# Design review: a nanobody against a PaaI family thioesterase

Target, a PaaI family thioesterase from Actinomycetes: MFPAPLRERGLVVSAWTPDPALAGPDGTVGRENVWAAMDCPGGWVGFTLTGMRQGSVTAALTTTVLAPVEAGAPHISYAWPLAVEGRKHTVGVALATSSGELCAVAEALWIEPREPSPHPLP

Starting nanobody, numbered sequentially along the chain: QVQLQESGGGLVQAGGSLRLSCAASGNTYLIPFMGWYRQAPGKEREFVAAILGEDITSYADSVKGRFTISRDNAKNTVYLQMNSLKPEDTAVYYCASGLERYWGQGTQVTVSS

Predicted starting complex, target first:
């Protein structure tokens, strides 16, 4: 999954076609793999839109599934900022089919390290 | 913080139509996702429809083909067009944003037979 920011719309967008090997018995992607795919776009929101420092980690991901995620079918992930409170960056994440049907939504909490990132910018 | 205000509810005969509105104000980061939920007496709140951006939508099976969600970004407003209303659609309808973090006060829809 390779997220890219859409700053005009406040959305980070990336493409994802789940590997057919991720299919469960009914051809859909299991919960854990849906959650894993939804994690990365949230980080990109922090880094590119809300000023989140490198070294931040996902502390929580709360997901609601609205439709099955079909293995092997093209999907698009979306992410957007929800709140910034000190070291805490809260982001929304969504997964949709390439045809525009929303499959899952999540709220992710990212937390910056207590100390400055070891990779400072000039 | 976002504030959400629903409007457009009321009493309508079965087969009729209503258009609900949800006006959002406050932090514009919360507007990309807007959802409609409803709660009938004695039932749990249930998902009705959601929109992400301009055209990415989801609908509960019970309303597909009858309800349409849309938005006017210039007004920060989301609409729920409800057609072919049934008595089973009677509920308080809530607008939500920040996924399910912020809720309006609700608007009553009553569909009489």
């Amino acid at each position: 999954m390779f997220p890219a920011p859409l700053r005009e719309r406040g959305l980070v967008v990336s493409a994802w076609t789940p590997d057919p090997a991720l299919a469960g018995p009914d051809g859909t992607v299991g919960r854990e793999n849906v959650w894993a795919a939804m994690d990365c776009p949230g980080g990109w929101v922090g880094f590119t839109l809300t000023g989140m420092r490198q070294g931040s980690v996902t502390a929580a991901l709360t997901t609601t599934v609205l439709a099955p995620v079909e293995a092997g079918a093209p999907h698009i992930s979306y992410a957007w900022p929800l709140a910034v409170e000190g070291r805490k960056h809260t982001v929304g994440v969504a997964l949709a089919t390439s045809s525009g049907e929303l499959c899952a939504v999540a709220e992710a909490l990212w937390i910056e390290p207590r100390e400055p990132s070891p990779h400072p910018l000039p | 913080q976002v504030q959400l205000q629903e409007s457009g509810g009321g009493l309508v005969q079965a087969g009729g139509s209503l258009r609900l509105s949800c006006a959002a104000s406050g932090n514009t980061y919360l507007i990309p996702f807007m959802g409609w939920y409803r709660q009938a007496p004695g039932k749990e709140r249930e998902f009705v429809a959601a929109i992400l951006g301009e055209d990415i939508t989801s609908y509960a099976d019970s309303v597909k083909g009858r309800f349409t969600i849309s938005r006017d970004n210039a007004k920060n407003t989301v609409y729920l067009q409800m057609n072919s209303l049934k008595p089973e659609d009677t509920a308080v309808y809530y607008c939500a944003s920040g996924l399910e973090r912020y809720w309006g006060q609700g608007t009553q829809v009553t569909v009489s037979s």

All structures and effects on binding described here are computed predictions, not laboratory measurements.

## Candidate 1: L30F, A50Y, L52F

Binder Leu30 rests against target Leu82, Leu52 meets target Tyr78 and Trp80, and Ala50 grazes target Leu102. This variant is predicted to bind less well than the starting design, which remains the running best. No reliable placement emerges, perhaps because the added rings crowd the interface.

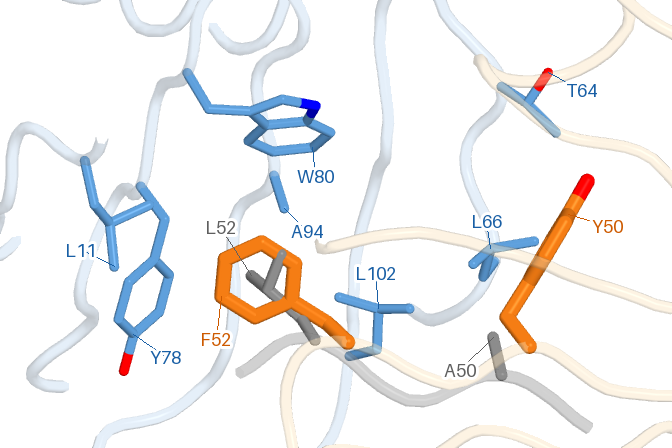
L52F and A50Y near target Tyr78, Trp80 and Leu102, with old side chains gray, new ones orange and target residues blue. These views use one predicted model apiece and draw its polar contacts as dashes; the text goes by what most predictions agree on, which may be fewer bonds.

## Candidate 2: Y29R, S58D

Binder Tyr29 lies against target Pro81, and Ser58 against target Leu102. With these mutations, the binder is predicted to engage the target less readily. Its position becomes uncertain; charges may suit these nonpolar partners poorly.

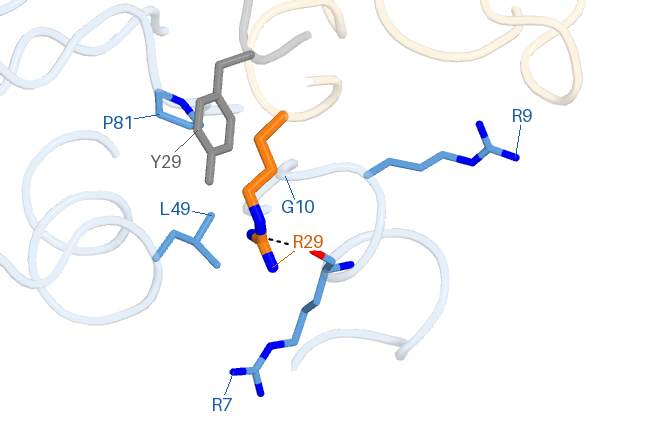
Y29R near target Arg7, Arg9 and Pro81.

## Candidate 3: L99Y, R101S

In CDR3, Leu99 contacts target Trp80, Ala106 and Glu107, and Arg101 forms a salt bridge with that glutamate. Predicted binding holds steady, so the running best stays. The binder shifts: Tyr99 reaches target Thr62 and hydrogen-bonds to Thr64, while Ser101 hydrogen-bonds to Glu107. These contacts may offset those lost.

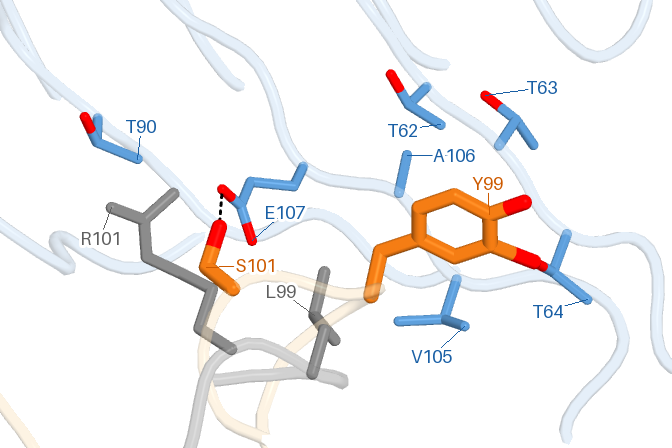
L99Y and R101S near target Thr62, Thr64 and Glu107.

## Candidate 4: Y29V, L30F, L52V

Binder Tyr29, Leu30 and Leu52 cover target Pro81, Leu82 and the Tyr78/Trp80 pair, respectively. Where these mutations are made, modelled affinity slips. No dependable complex results, suggesting that shape matters as well as hydrophobicity.

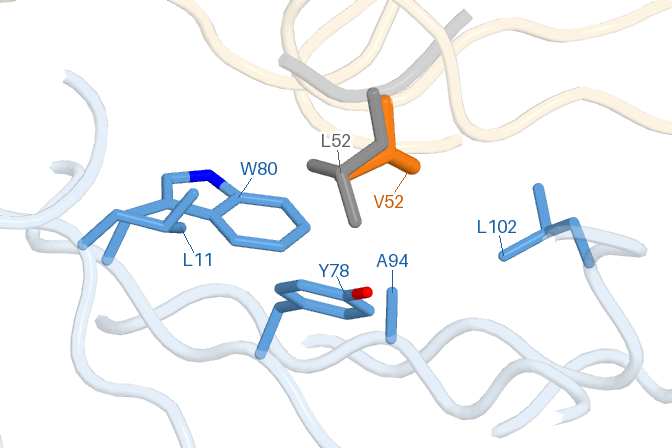
L52V near target Tyr78 and Trp80.

## Candidate 5: P32N, G53L

Binder Pro32 touches target Leu11 and Trp80, while Gly53 has no lasting contact. The predicted call is enhanced binding, making this the running best. Asn32 hydrogen-bonds to the backbone of target Arg9, Leu53 settles against Arg9 and Leu11, and binder Glu54 gains a salt bridge with Arg9. A firmer hold on this end of the target probably helps, though the two mutations cannot be separated.

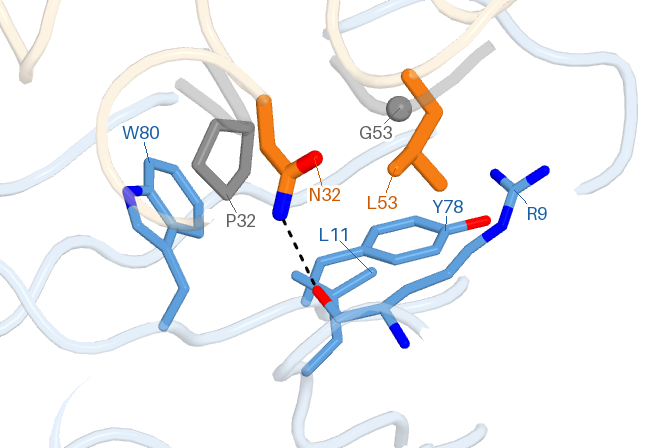
P32N and G53L near target Arg9, Leu11 and Trp80.

## Candidate 6: F33I, E54Q, R101T

Binder Phe33 contacts target Trp80, Leu102 and Val105. Glu54 pairs with target Arg9, and Arg101 with target Glu107 while also touching Leu82. Introducing these mutations leaves computed affinity about unchanged, and they are not kept. Ile33 retains only Val105 and both salt bridges vanish. Gains elsewhere, including a backbone hydrogen bond between binder Tyr29 and target Trp80, may compensate.

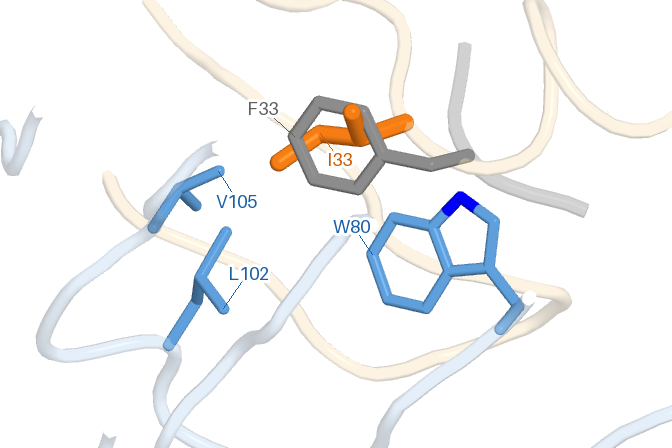
F33I near target Trp80, Leu102 and Val105.

## Candidate 7: L52Y, L53I, L99K

Binder Leu52 meets target Tyr78 and Trp80, Leu53 meets target Arg9 and Leu11, and Leu99 meets target Trp80, Gly92, Val105 and Glu107. The variant is expected to be far less able to bind. It finds no convincing position; burying lysine or reshaping the CDR2 contacts could be responsible.

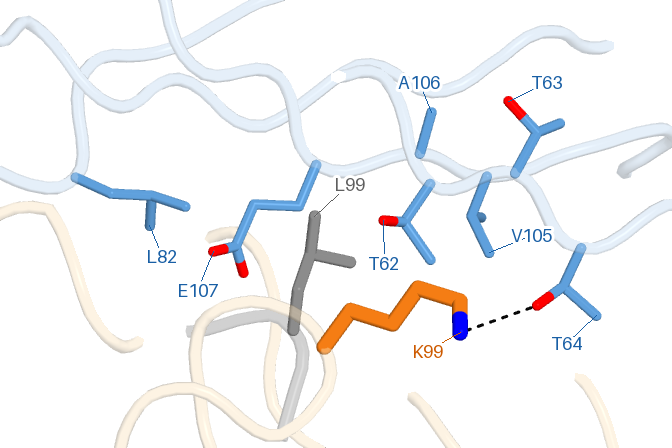
L99K near target Val105, Ala106 and Glu107.

## Candidate 8: I31R, G98Y

Binder Ile31 has no persistent contact, and Gly98 only brushes target Leu82. The mutated binder is predicted to bind less readily. Tyr98 reaches target Leu82 and Glu107, Arg31 finds no partner, and binder Asn32 loses its hydrogen bond to target Arg9. Candidate 6 tolerates that same loss, so the contacts do not clearly explain the decline.

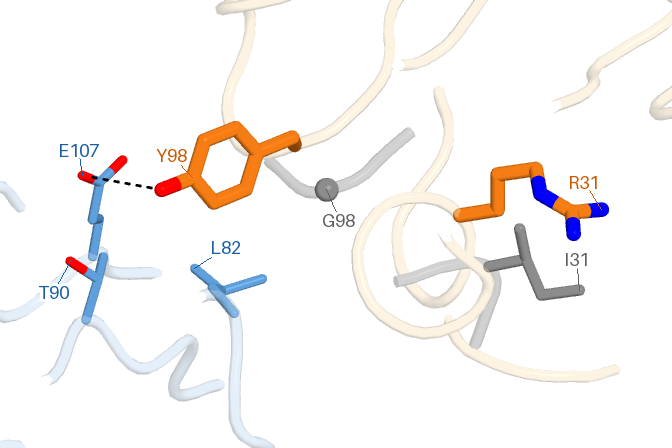
G98Y and I31R, with target Leu82, Thr90 and Glu107.

## Candidate 9: I56L, R101L

Binder Ile56 sits against target Tyr78, Gly100 and Leu102; Arg101 engages target Leu82 and Glu107. Predicted binding deteriorates sharply versus the running best, with no trustworthy placement. Since position 101 has accepted other residues, suspicion falls on the altered branching at 56.

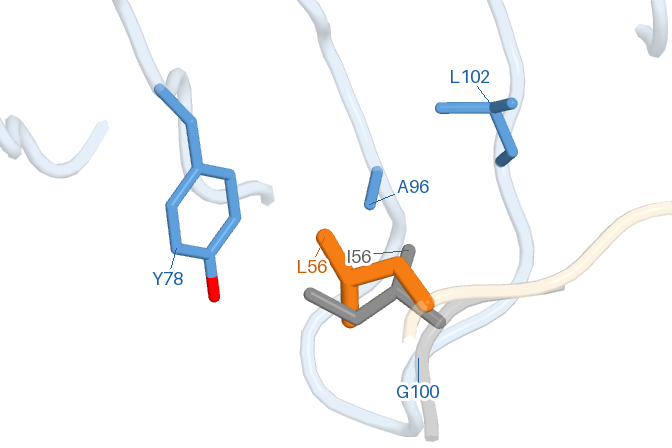
I56L near target Tyr78, Gly100 and Leu102.

## Candidate 10: E54Q, S58I, R101H

Binder Glu54 and Arg101 form salt bridges with target Arg9 and Glu107, and Ser58 touches target Leu102. With these mutations, modelled affinity drops steeply and the complex is unresolved. Candidate 6 survives losing both bridges, so bulk at 58 or histidine at 101 seems the likelier cause.

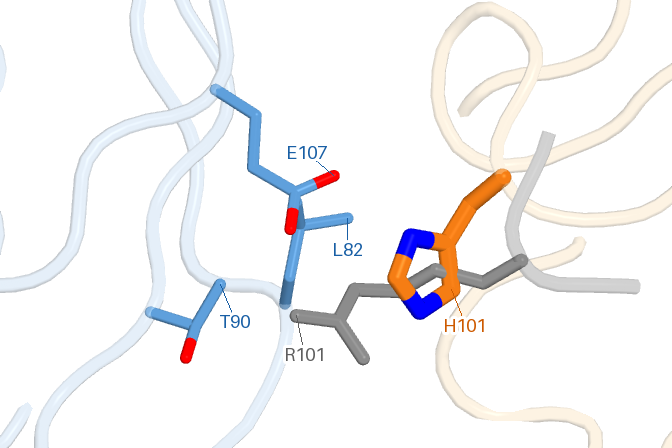
R101H near target Leu82, Thr90 and Glu107.

## Candidate 11: Y29N, F33M, I56L

Binder Tyr29 touches target Gly10 and Pro81, Phe33 touches target Trp80, Leu102 and Val105, and Ile56 touches target Tyr78, Gly100 and Leu102. The prediction is greatly reduced binding, without a credible arrangement. Disturbing several nonpolar contacts together may be too costly.

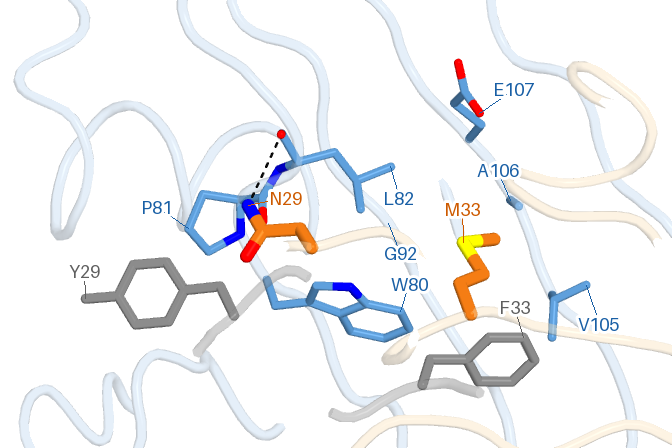
F33M and Y29N near target Trp80, Pro81 and Val105.

## Candidate 12: G98A, L99I

Binder Gly98 skims target Leu82, and Leu99 lies against target Trp80, Gly92, Val105 and Glu107. Introducing this pair greatly decreases computed affinity. No clear binding position remains; isoleucine's branching near the backbone may fit poorly here.

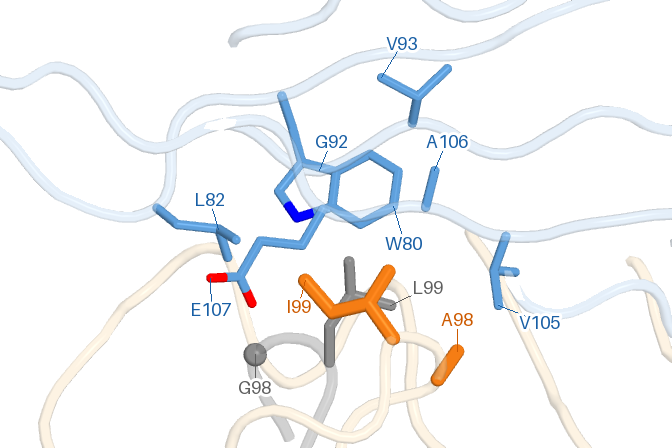
L99I and G98A near target Trp80, Leu82 and Val105.

## Candidate 13: E54M, I56F

Binder Glu54 pairs with target Arg9, and Ile56 nestles among target Tyr78, Gly100 and Leu102. This variant is predicted to bind far less well. It cannot be placed reliably, possibly because a ring overfills the space at 56.

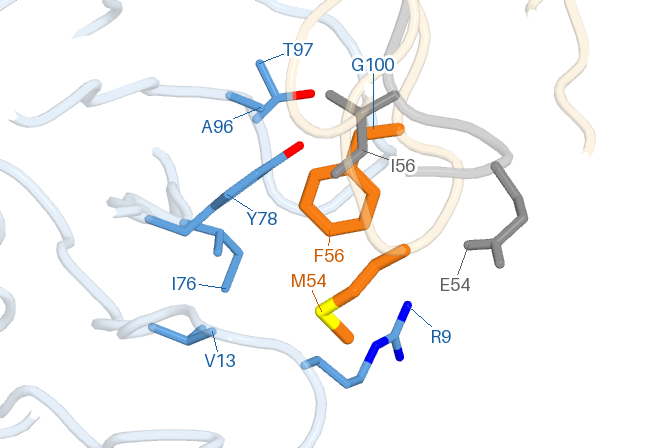
I56F and E54M near target Arg9, Tyr78 and Gly100.

## Candidate 14: T28I, F33Y, G98R

Binder Thr28 has no stable contact, Phe33 meets target Trp80, Leu102 and Val105, and Gly98 grazes target Leu82. The binder is now predicted to bind more readily, and becomes the running best. Ile28 reaches target Arg9, Tyr33 keeps the ring's contacts, and Arg98 lies along target Leu82 to form a salt bridge with Glu107. Binder Glu54 loses its bridge, but Tyr29 gains a backbone hydrogen bond with target Trp80. Added contact with the aromatic ring preserved plausibly explains the combined gain.

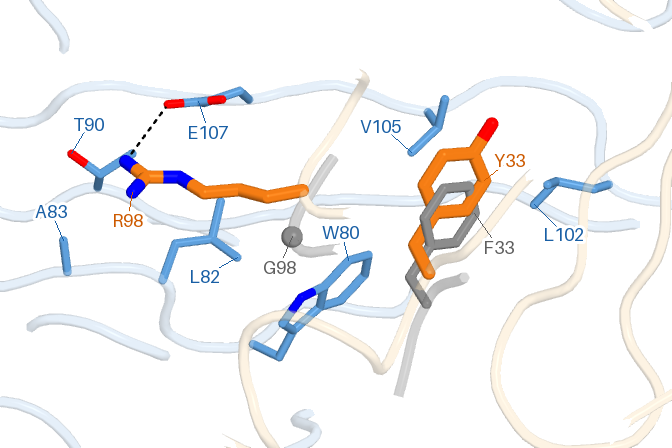
F33Y and G98R near target Trp80, Leu82, Val105 and Glu107.

## Candidate 15: Y33L, A50G, R101Q

Binder Tyr33 covers target Trp80, Leu102 and Val105, Ala50 brushes Leu102, and Arg101 pairs with target Glu107. Predicted binding falls far below the running best, and the placement is uncertain. Shrinking both 33 and 50 may leave a gap over Leu102.

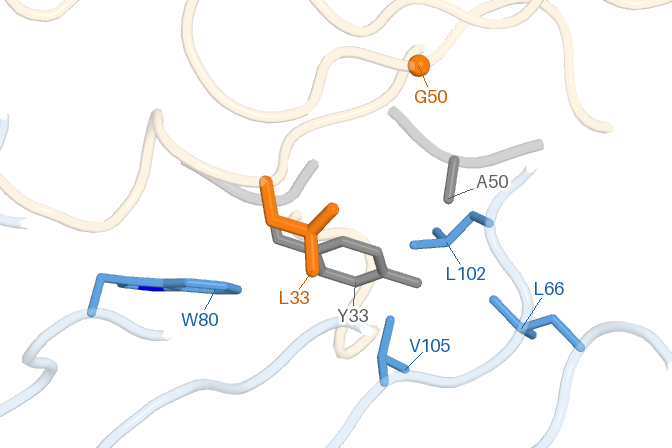
Y33L and A50G near target Trp80, Leu102 and Val105.

## Candidate 16: I31T, N32I

Binder Ile31 just reaches target Arg9, while Asn32 hydrogen-bonds to Arg9 and touches target Trp80. Where these mutations are made, modelled affinity climbs, giving a new running best. Thr31 makes no steady contact, and Ile32 rests against target Leu11 and Trp80. Binder Leu52 and Leu53 extend their contacts, and binder Arg71 no longer sits close to the like-charged Arg9. Better nonpolar packing and less repulsion probably outweigh the lost hydrogen bonds.

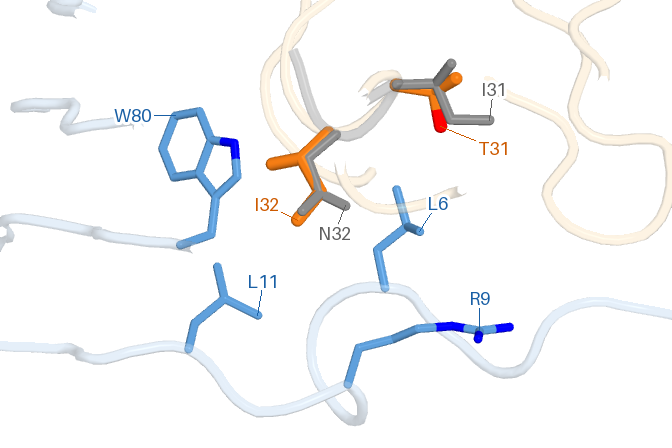
N32I and I31T near target Arg9, Leu11 and Trp80.

## Candidate 17: Y33L, R98T

Binder Tyr33 contacts target Trp80, Leu102 and Val105; Arg98 contacts target Leu82 and pairs with Glu107. The predicted call is essentially no change, so the running best stands. Leu33 keeps Trp80 and Val105, and Thr98 keeps Leu82, suggesting that these nonpolar contacts matter more than the bridge. Y33L alone is therefore unlikely to explain candidate 15.

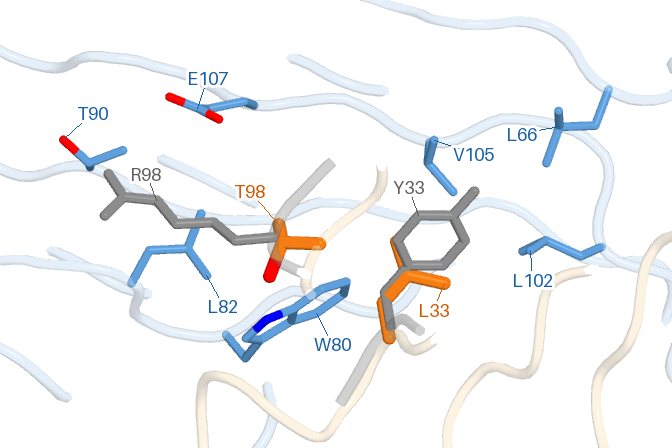
Y33L and R98T near target Trp80, Leu82, Val105 and Glu107.

## Candidate 18: Y29N, L53N

Binder Tyr29 lies against target Arg9, Trp80 and Pro81 and hydrogen-bonds to the backbone at Arg9, Gly10 and Trp80. Leu53 contacts target Leu6, Arg7, Leu11 and Tyr78. Introducing the asparagines decreases computed affinity. Both make only glancing contact, probably being too small and polar to cover these surfaces.

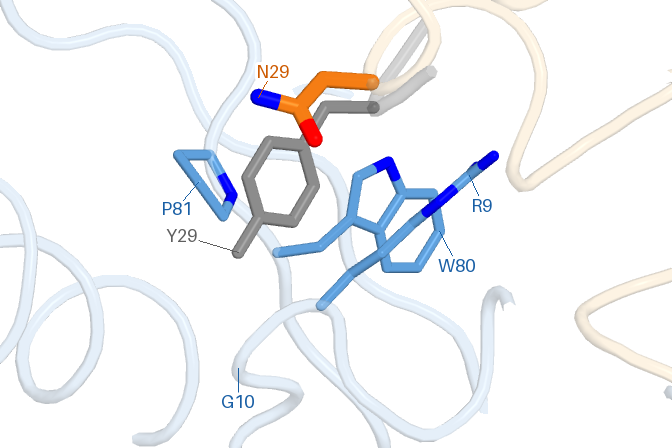
Y29N near target Arg9, Gly10, Trp80 and Pro81.

## Candidate 19: S58K, L99N

Binder Ser58 touches target Leu66, and Leu99 runs along target Val105, Ala106 and Glu107. This variant is expected to be much less able to bind. No dependable complex forms; a charge beside Leu66 and a small amide beside Val105 could each be unfavorable.

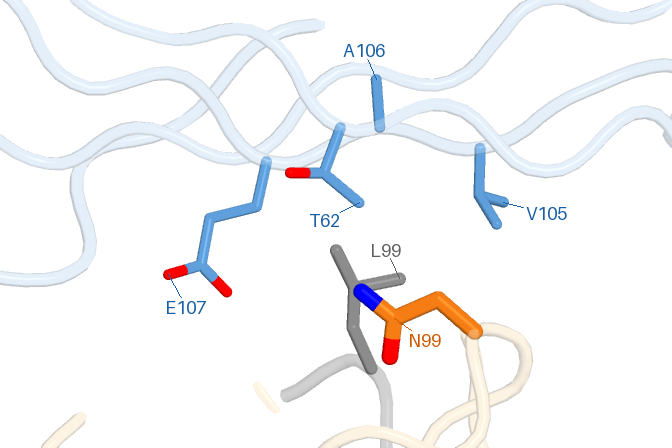
L99N near target Val105, Ala106 and Glu107.

## The final design and what the target wants

Candidate 16 is the best overall, carrying T28I, I31T, P32I, F33Y, G53L and G98R. It has a confidently modelled interface and is predicted to bind far better than the starting design.

Final sequence: QVQLQESGGGLVQAGGSLRLSCAASGNIYLTIYMGWYRQAPGKEREFVAAILLEDITSYADSVKGRFTISRDNAKNTVYLQMNSLKPEDTAVYYCASRLERYWGQGTQVTVSS

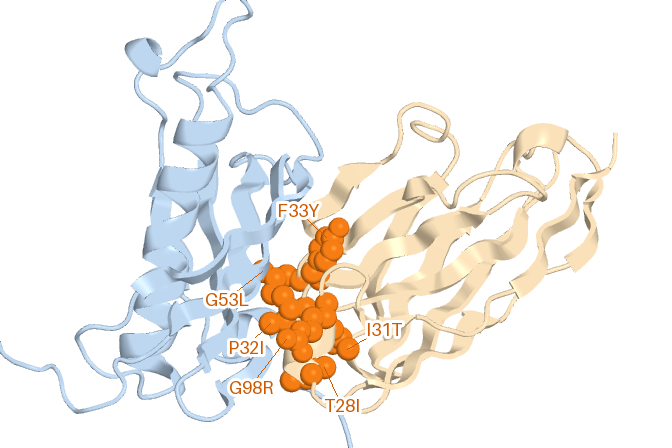
The whole final complex, with the target pale blue, the binder pale orange and side chains that differ from the start as orange spheres.

The predictions favor closely fitted hydrophobic cover over target Tyr78, Trp80, Leu102 and Val105, supplied by binder Ile32, Tyr33, Leu52, Ile56 and Leu99. Binder Ile28, Tyr29 and Leu53 extend that cover to the target stretch from Leu6 to Leu11, and Leu30 covers target Leu82. Backbone hydrogen bonds from binder Thr57 to target Gly100 and Leu102 secure one edge.

Salt bridges from binder Arg98 and Arg101 to target Glu107, and from Glu54 and Asp55 to target Arg7, appear secondary, since the bridges tested can be lost without predicted cost. Position 33 also accepts isoleucine or leucine in some combinations.

The predictions discourage replacing binder Tyr29, Leu30, Leu52, Leu53, Ile56 or Ser58, even with similar residues. At 99, they disfavor lysine, asparagine and isoleucine, while tolerating tyrosine with a shifted binder. Every candidate combines mutations, so these preferences remain inferences about individual positions.